User: The target is the bacterial flagellar assembly factor FliW: MIFNSERFGRIEYSEQDVVRFPQGLVGFPDMTCFFIHRDERVAPLVWLHSQDDPNLAFLLADPFEFIPNYSLKLHLPKSVRREMGSEEHLRVKCIVTIHPEFSKSTLNLLGPLIINAEEQNGWQVILDDDTLSTRHPLFPASVSREEGVRAI

The starting design is a 64-residue minibinder: SEAREALDKLRDEIMDIIEEEGKKYGVPERYVRVVFAALYISDEEEMREIARQFLAQFGLEYED

Structure prediction before any mutation:
């Protein structure tokens, strides 16, 4: 399948890359048909593209790779677990918001995406945890500072 | 189109610079990958600004 985007150019994807979000995403409840776009230069980050709107894409990251103390002490809602199938195939992704000053970019830790690529479905779940932010800094303070160079 | 090809070429050139300097200065690959992703959603001037911001962390200048 061919997808054309002004920002990404021509993207080829297969039926196996499709992921449906039956409830959409927060702010996009009617957008339910997406595909995962992988690019070696940005791996393991992936793009979640809308199949219906070529201008709608989300950058997804594995929160456990960026936030060492990120803990899913929280249970997945029973309704999500019941509809998504086997727990062993679930993967957690968080939406990255790129800031014009890239060092100020953020992760949405409060509203992760729970994706089963085998069943080809997903849900955005709002966690019940007051300590989590929708705009958690992606870069450590030493990297995001403009004072000068520090060890990463 | 010619505009798309030029944008893709610029992005690849900037990615190469960022990858090289990031490795040299010990920037973990996971952060470099976020910078690369930012380049994919950027126009020409935004790409050059990202390059300037990244290199400035090491006292380097980006040639326009």
């Amino acid at each position: 399948m061919i997808f054309n985007s002004e920002r990404f150019g021509r993207i080829e994807y297969s039926e196996q890359d499709v992921v449906r979000f039956p409830q959409g995403l927060v702010g996009f409840p009617d957008m339910t048909c997406f595909f995962i776009h992988r690019d070696e230069r940005v791996a393991p980050l992936v793009w979640l593209h809308s199949q219906d709107d070529p201008n709608l894409a989300f950058l997804l990251a594995d929160p456990f790779e960026f936030i060492p103390n990120y803990s899913l002490k929280l249970h997945l809602p029973k309704s999500v677990r019941r509809e998504m199938g086997s727990e062993e195939h679930l993967r957690v992704k968080c939406i990255v918001t790129i800031h014009p000053e890239f060092s100020k970019s953020t992760l949405n830790l409060l509203g992760p995406l729970i994706i089963n690529a085998e069943e080809q479905n997903g849900w955005q779940v709002i966690l019940d945890d007051d300590t989590l932010s929708t705009r958690h800094p992606l870069f450590p303070a030493s990297v995001s500072r403009e004072e000068g160079v520090r060890a990463i | 189109s010619e505009a798309r090809e030029a944008l893709d070429k610029l992005r690849d050139e900037i990615m190469d610079i960022i990858e090289e300097e990031g490795k040299k200065y010990g920037v973990p690959e996971r952060y470099v990958r976020v910078v690369f992703a930012a380049l994919y959603i950027s126009d020409e001037e935004e790409m050059r600004e990202i390059a300037r911001q990244f290199l400035a962390q090491f006292g380097l200048e980006y040639e326009d």

Where does it sit?

Model: Its second helix lies along a largely hydrophobic FliW surface that includes Phe8, Leu45, Trp47, Leu59, Phe66, Ile98 and Phe139. The first helix forms salt bridges with target Arg41, and the third meets the target loop from Pro100 to Phe102. All structures and binding effects here are computed predictions, not measurements.

User: In the binder, would arginine 33 to lysine, alanine 37 to proline and isoleucine 41 to valine be a gain or a loss for binding?

Model: A large predicted loss. In the parent sequence, the best design so far, Arg33 hydrogen-bonds to the target backbone at Arg41 and Ala43, Ala37 rests on target Trp47 and Leu59, and Ile41 meets target Phe8, Trp47 and Ile98. The variant cannot be placed reliably. Proline may disrupt the second helix, though its effect isn't isolated.

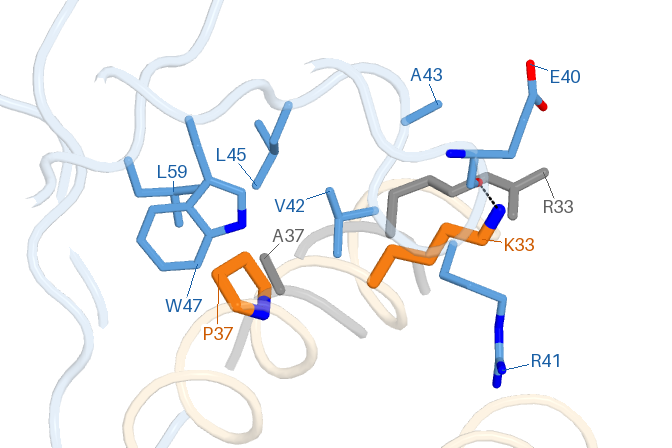
Arginine 33 to lysine and alanine 37 to proline near target Arg41 and Trp47, with old side chains gray, new ones orange and target residues blue. Throughout, dashed lines are the polar contacts of just the one model drawn; the text follows the consensus of the predictions, so the two can differ.

User: Do valine 27 to alanine and tyrosine 40 to phenylalanine do anything to binding at all?

Model: Yes, they are predicted to weaken it. Loop position 27 has no lasting target contact either way. Binder Tyr40 touches target Phe8 and Val42 and hydrogen-bonds to Asp39, while phenylalanine lies against target Arg41 and Val42. The missing hydroxyl is a plausible cause.

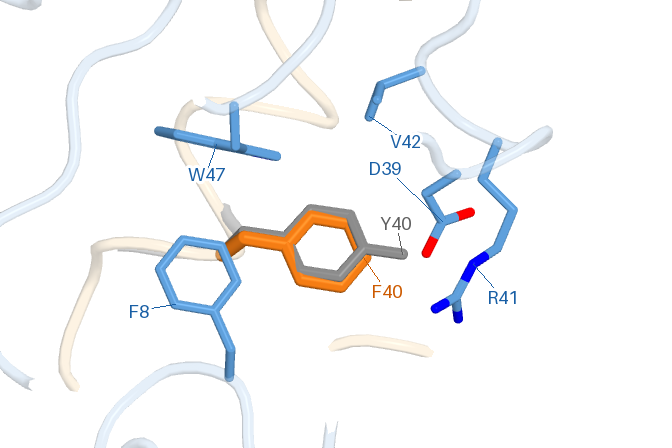
Tyrosine 40 to phenylalanine beside target Phe8, Asp39 and Val42.

User: With tyrosine 31 to valine, isoleucine 41 to threonine and serine 42 to alanine, is the binder a weaker or stronger partner?

Model: Weaker, the prediction suggests. Position 31 keeps target Phe139 but trades Phe66 and Pro140 for Val143. Thr41 retains target Phe8 while losing Trp47 and Ile98, and position 42 gives up only a glancing contact. Smaller side chains probably cover both hydrophobic patches less well.

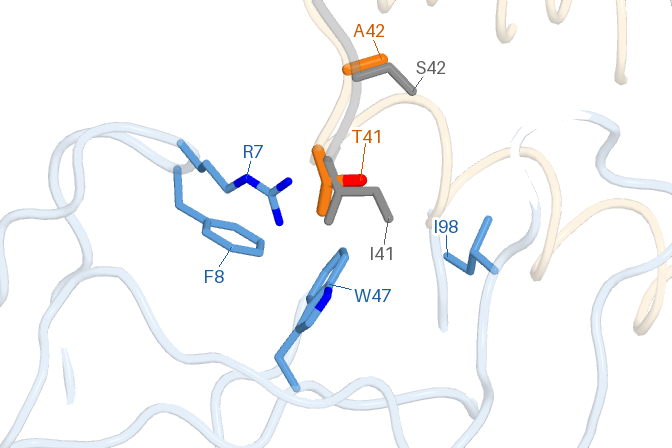
Isoleucine 41 to threonine and serine 42 to alanine near target Arg7, Phe8 and Trp47.

User: What's the binding outcome of arginine 33 to tyrosine with serine 42 to glutamine?

Model: A large predicted reduction, with no dependable bound arrangement to inspect. Ser42 only grazes target Arg7 in the parent sequence, so replacing Arg33, with its hydrogen bonds to the target backbone, is the likelier cause.

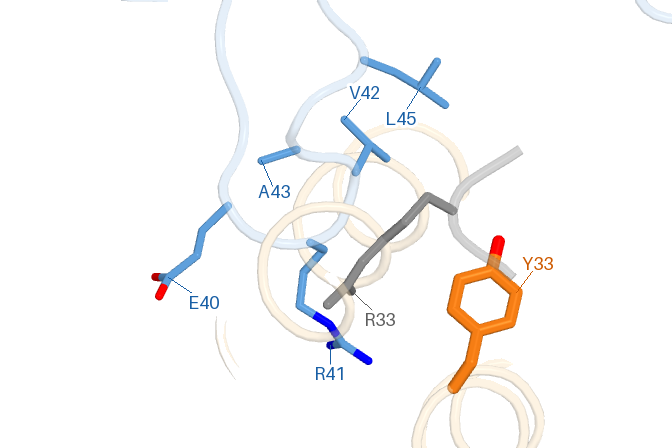
Arginine 33 to tyrosine, overlaid on the parent sequence's pose, near target Arg41 and Ala43.

User: Suppose methionine 15 to valine and tyrosine 31 to valine were present. Would this become a poorer binder?

Model: Yes, a poorer one, as modelled. In the first helix, Met15 reaches target Arg41 and valine doesn't; binder Asp16 also loses its salt bridge to that arginine. Val31 again gives up target Phe66 and Pro140. Either shortened side chain could contribute.

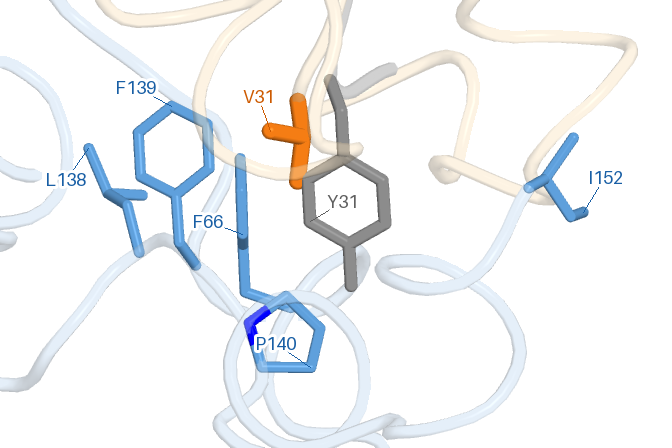
Tyrosine 31 to valine beside target Phe66, Phe139 and Pro140.

User: Would arginine 33 to tyrosine with phenylalanine 36 to lysine leave it binding any differently from the parent sequence?

Model: Yes, far more weakly, by prediction. Tyr33 lies against target Ala43, Pro44 and Leu45 without arginine's hydrogen bonds. Lys36 bonds to the backbone of target Arg41, a residue Phe36 simply leans on, but this apparently cannot compensate.

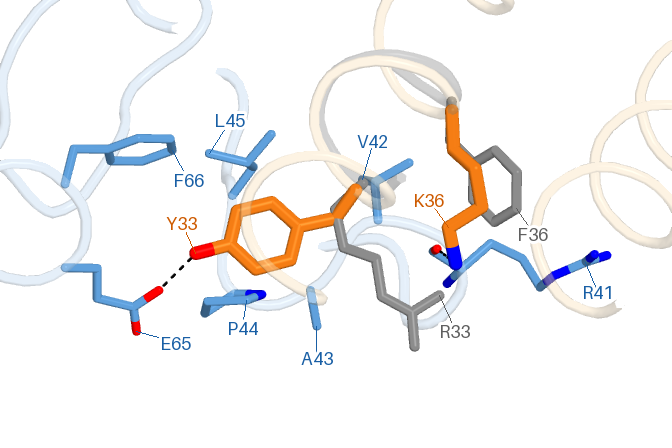
Arginine 33 to tyrosine and phenylalanine 36 to lysine near target Arg41, Ala43 and Leu45.

User: Would arginine 33 to tyrosine, isoleucine 50 to leucine and glutamine 53 to aspartate be a gain or a loss?

Model: A large computed loss, and no trustworthy complex emerges. In the parent sequence's third helix, Ile50 skims target Phe102, while Gln53 hydrogen-bonds to the backbone of target Pro100 and Phe102. Aspartate is shorter and lacks glutamine's amide donor, which may compound the loss of Arg33.

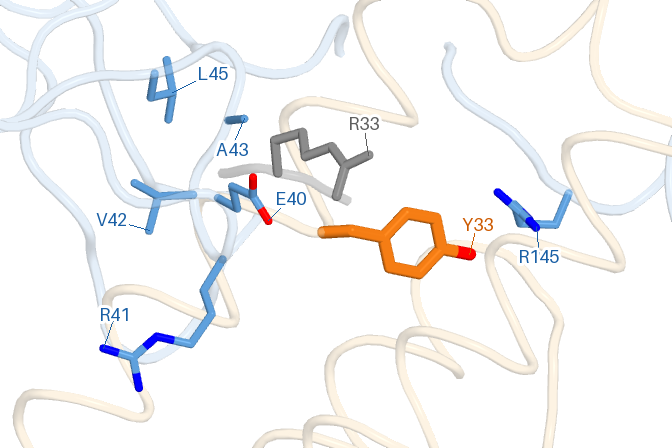
Arginine 33 to tyrosine near target Arg41, Val42 and Ala43.

User: Do arginine 30 to lysine, serine 42 to glutamine and phenylalanine 58 to tryptophan do anything to binding?

Model: Not really, they're predicted to be neutral. Lys30 keeps target Phe66 and adds a hydrogen bond to the Glu65 backbone, Trp58 reaches target Pro140, and Gln42 finds no stable partner. Losses elsewhere, including binder Ile41 against target Trp47, may offset the additions.

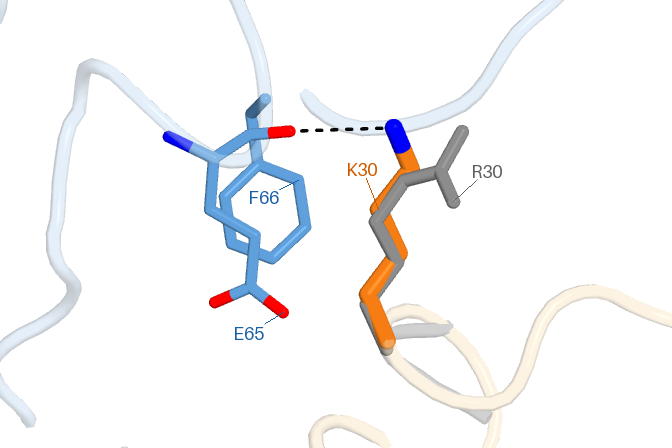
Arginine 30 to lysine beside target Glu65 and Phe66.

User: Is the variant with tyrosine 31 to phenylalanine and alanine 37 to isoleucine a weaker or stronger partner?

Model: Much weaker, it appears from the prediction. Its placement is too uncertain for contacts to explain why. Phenylalanine preserves the ring at 31, so the stronger suspect is bulky isoleucine where alanine fits against target Trp47 and Leu59.

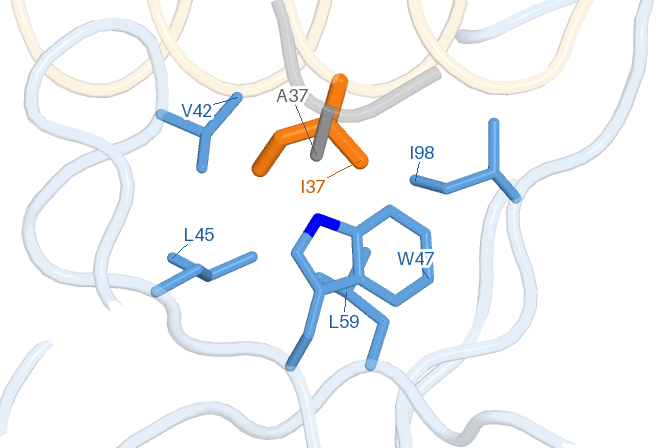
Alanine 37 to isoleucine among target Leu45, Trp47 and Leu59.

User: What's the outcome of alanine 37 to valine with phenylalanine 58 to leucine?

Model: A large reduction in predicted binding. Val37 still meets target Trp47 and Leu59 and adds Val42, but neighbouring binder Ala38 loses target Ile98. Position 58 sheds only a faint contact with target Val149. Branched valine may keep the helix from seating closely.

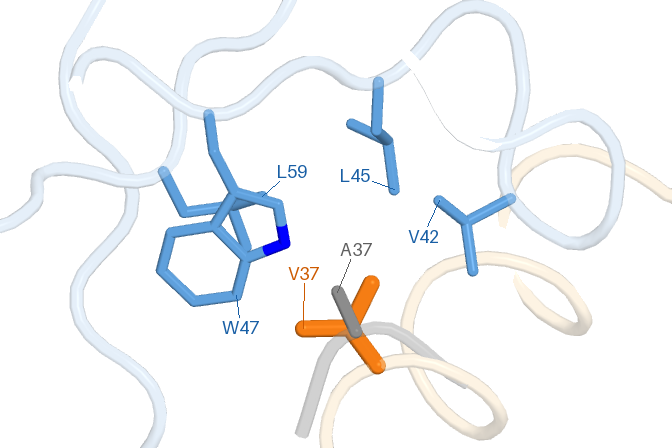
Alanine 37 to valine among target Val42, Trp47 and Leu59.

User: Suppose arginine 33 to tyrosine, isoleucine 41 to aspartate and glutamine 53 to glutamate were present. Would it be a poorer binder?

Model: Yes, a far poorer one is expected, with no credible docking. Besides removing Arg33, this round puts a charge where Ile41 meets the target's hydrophobic Phe8, Trp47 and Ile98, and removes the amide donor at 53. Any of these could hurt.

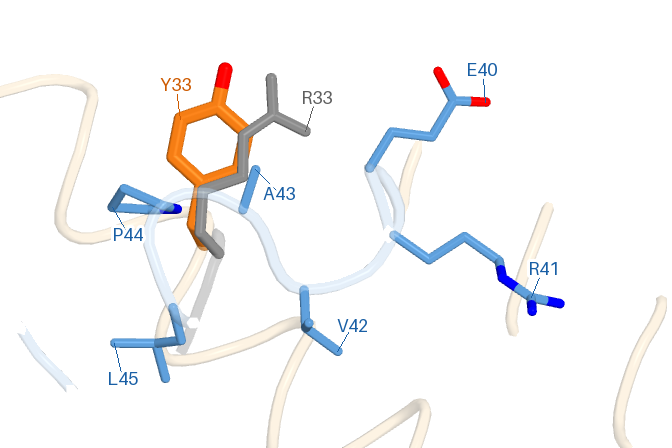
Arginine 33 to tyrosine near target Arg41, Ala43 and Pro44.

User: Would arginine 30 to isoleucine with alanine 38 to tyrosine leave it binding any differently?

Model: Yes, more weakly in the prediction. Ile30 keeps target Phe66 and adds Pro44 and Leu45. Tyr38 keeps target Ile98, reaches Pro100 and Phe102, and hydrogen-bonds to Ser105 and the His99 backbone. Yet binder Gln53 loses its bond to target Phe102 and its contact with Glu101, so the large ring may disturb the fit along that loop.

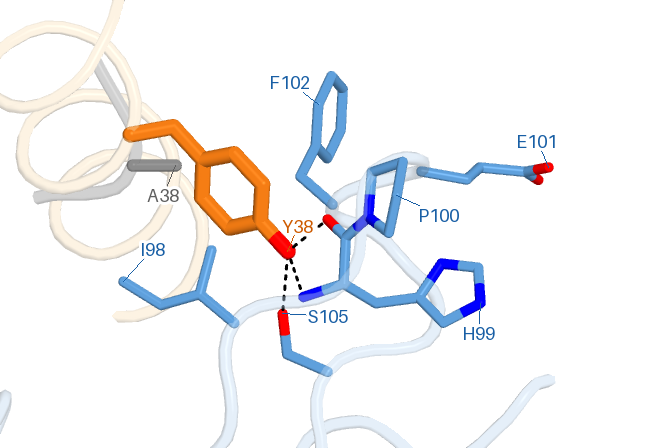
Alanine 38 to tyrosine beside target Ile98, His99, Phe102 and Ser105.

User: Would tyrosine 31 to threonine, alanine 37 to valine and phenylalanine 58 to tyrosine be a gain or a loss?

Model: A large predicted loss, leaving the bound position unresolved. Threonine removes the ring facing target Phe66 and Phe139, and valine again enlarges position 37. Both echo earlier rounds, while Tyr58's share is unknown.

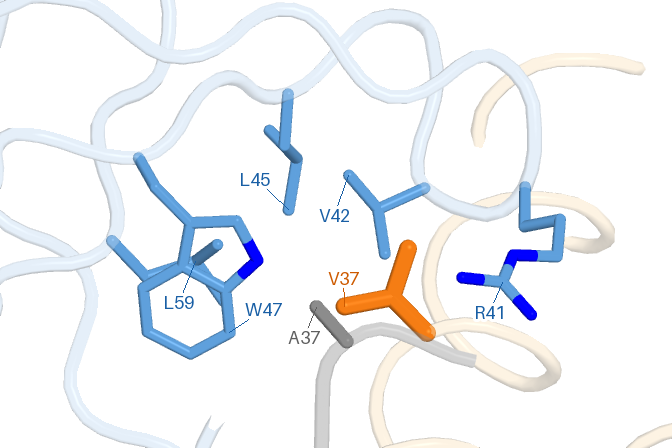
Alanine 37 to valine near target Leu45, Trp47 and Leu59.

User: Do arginine 30 to glutamate and tyrosine 31 to leucine do anything at all?

Model: Not really, the pair is computed to be neutral, so the starting design remains the parent sequence. Glu30 still touches target Phe66 despite the reversed charge. Leu31 loses target Pro140 but covers Phe66, Leu138 and Phe139, suggesting that hydrophobic reach matters more here than aromaticity.

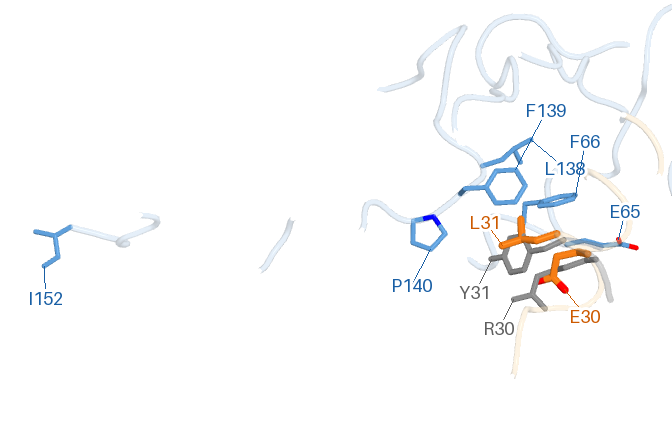
Arginine 30 to glutamate and tyrosine 31 to leucine near target Phe66, Leu138 and Phe139.

User: Is the variant with proline 28 to glutamate and glutamine 57 to leucine a weaker or stronger partner?

Model: Stronger, according to the prediction, and it becomes the parent sequence. Loop residue Pro28 has no persistent contact, whereas Glu28 forms a backbone-to-backbone hydrogen bond with target Ile152, perhaps because replacing proline frees a backbone NH. Gln57 only brushes target Phe102 and Val149, while Leu57 settles against the hydrophobic Val143 and Ile152. Both substitutions engage FliW's C-terminal end, and their contributions can't be separated.

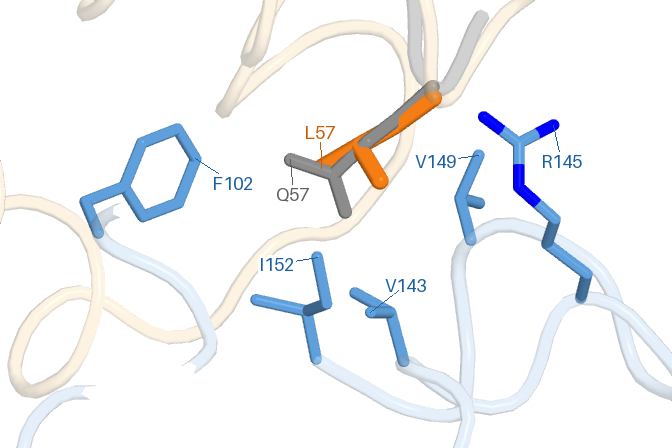
Glutamine 57 to leucine near target Val143, Val149 and Ile152.

User: What's the binding outcome of adding arginine 30 to lysine, phenylalanine 36 to asparagine and leucine 60 to glutamate?

Model: A predicted improvement, and all three are carried forward. Asn36 hydrogen-bonds to the backbone of target Arg41 in place of phenylalanine's packing, and binder Ala37 gains target Val42. Lys30 keeps the contacts with target Glu65 and Phe66 that arginine makes in the parent sequence, and loop position 60 has no regular partner before or after. The new bond may help, though Lys36 also makes one in a much weaker variant lacking Arg33.

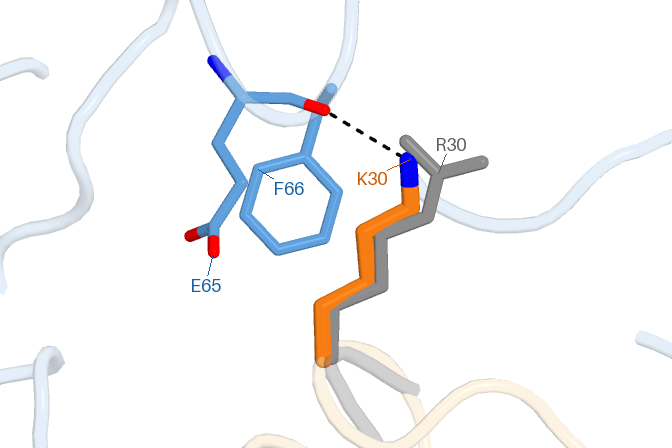
Arginine 30 to lysine against target Glu65 and Phe66.

User: Which design is best overall?

Model: The one carrying Glu28, Lys30, Asn36, Leu57 and Glu60, predicted to bind far better than the start and with a confidently modelled interface: SEAREALDKLRDEIMDIIEEEGKKYGVEEKYVRVVNAALYISDEEEMREIARQFLALFGEEYED

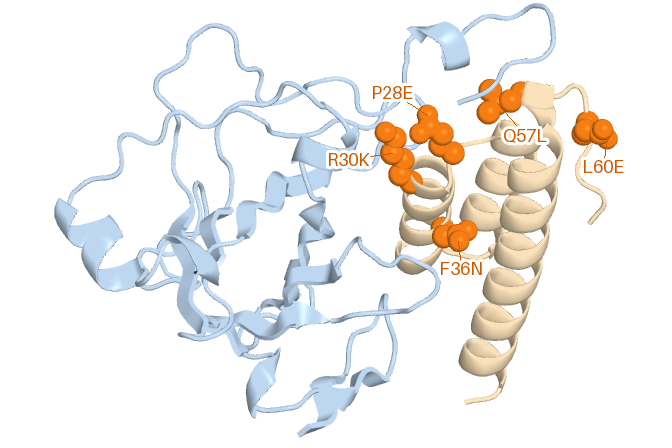
The whole final complex, with FliW pale blue, the binder pale orange and side chains that differ from the start as orange spheres.

User: What does FliW want from a binder?

Model: The predictions favor a closely seated helix, with small alanines at 37 and 38 against target Leu59 and Ile98. Around them, they favor tyrosine or leucine at 31, Tyr40 bonding to target Asp39, and hydrophobic Ile41 by target Phe8 and Trp47. Binder Val34 sits in the hydrophobic patch and Asp16 and Glu19 pair with target Arg41, though these three go untested.

At the edges, they favor Arg33, Asn36 and Gln53, polar side chains able to reach the target backbone, although Arg33 shows only packing in the final model. Glu28 and hydrophobic Leu57 together extend the interface to FliW's C-terminal end, and position 30 appears to tolerate either charge.

They disfavor proline or branched residues at 37, tyrosine at 33 or 38, valine or threonine at 31, phenylalanine at 40, smaller or charged residues at 41, and acids at 53. Since every round combines substitutions, each single-position preference remains an inference.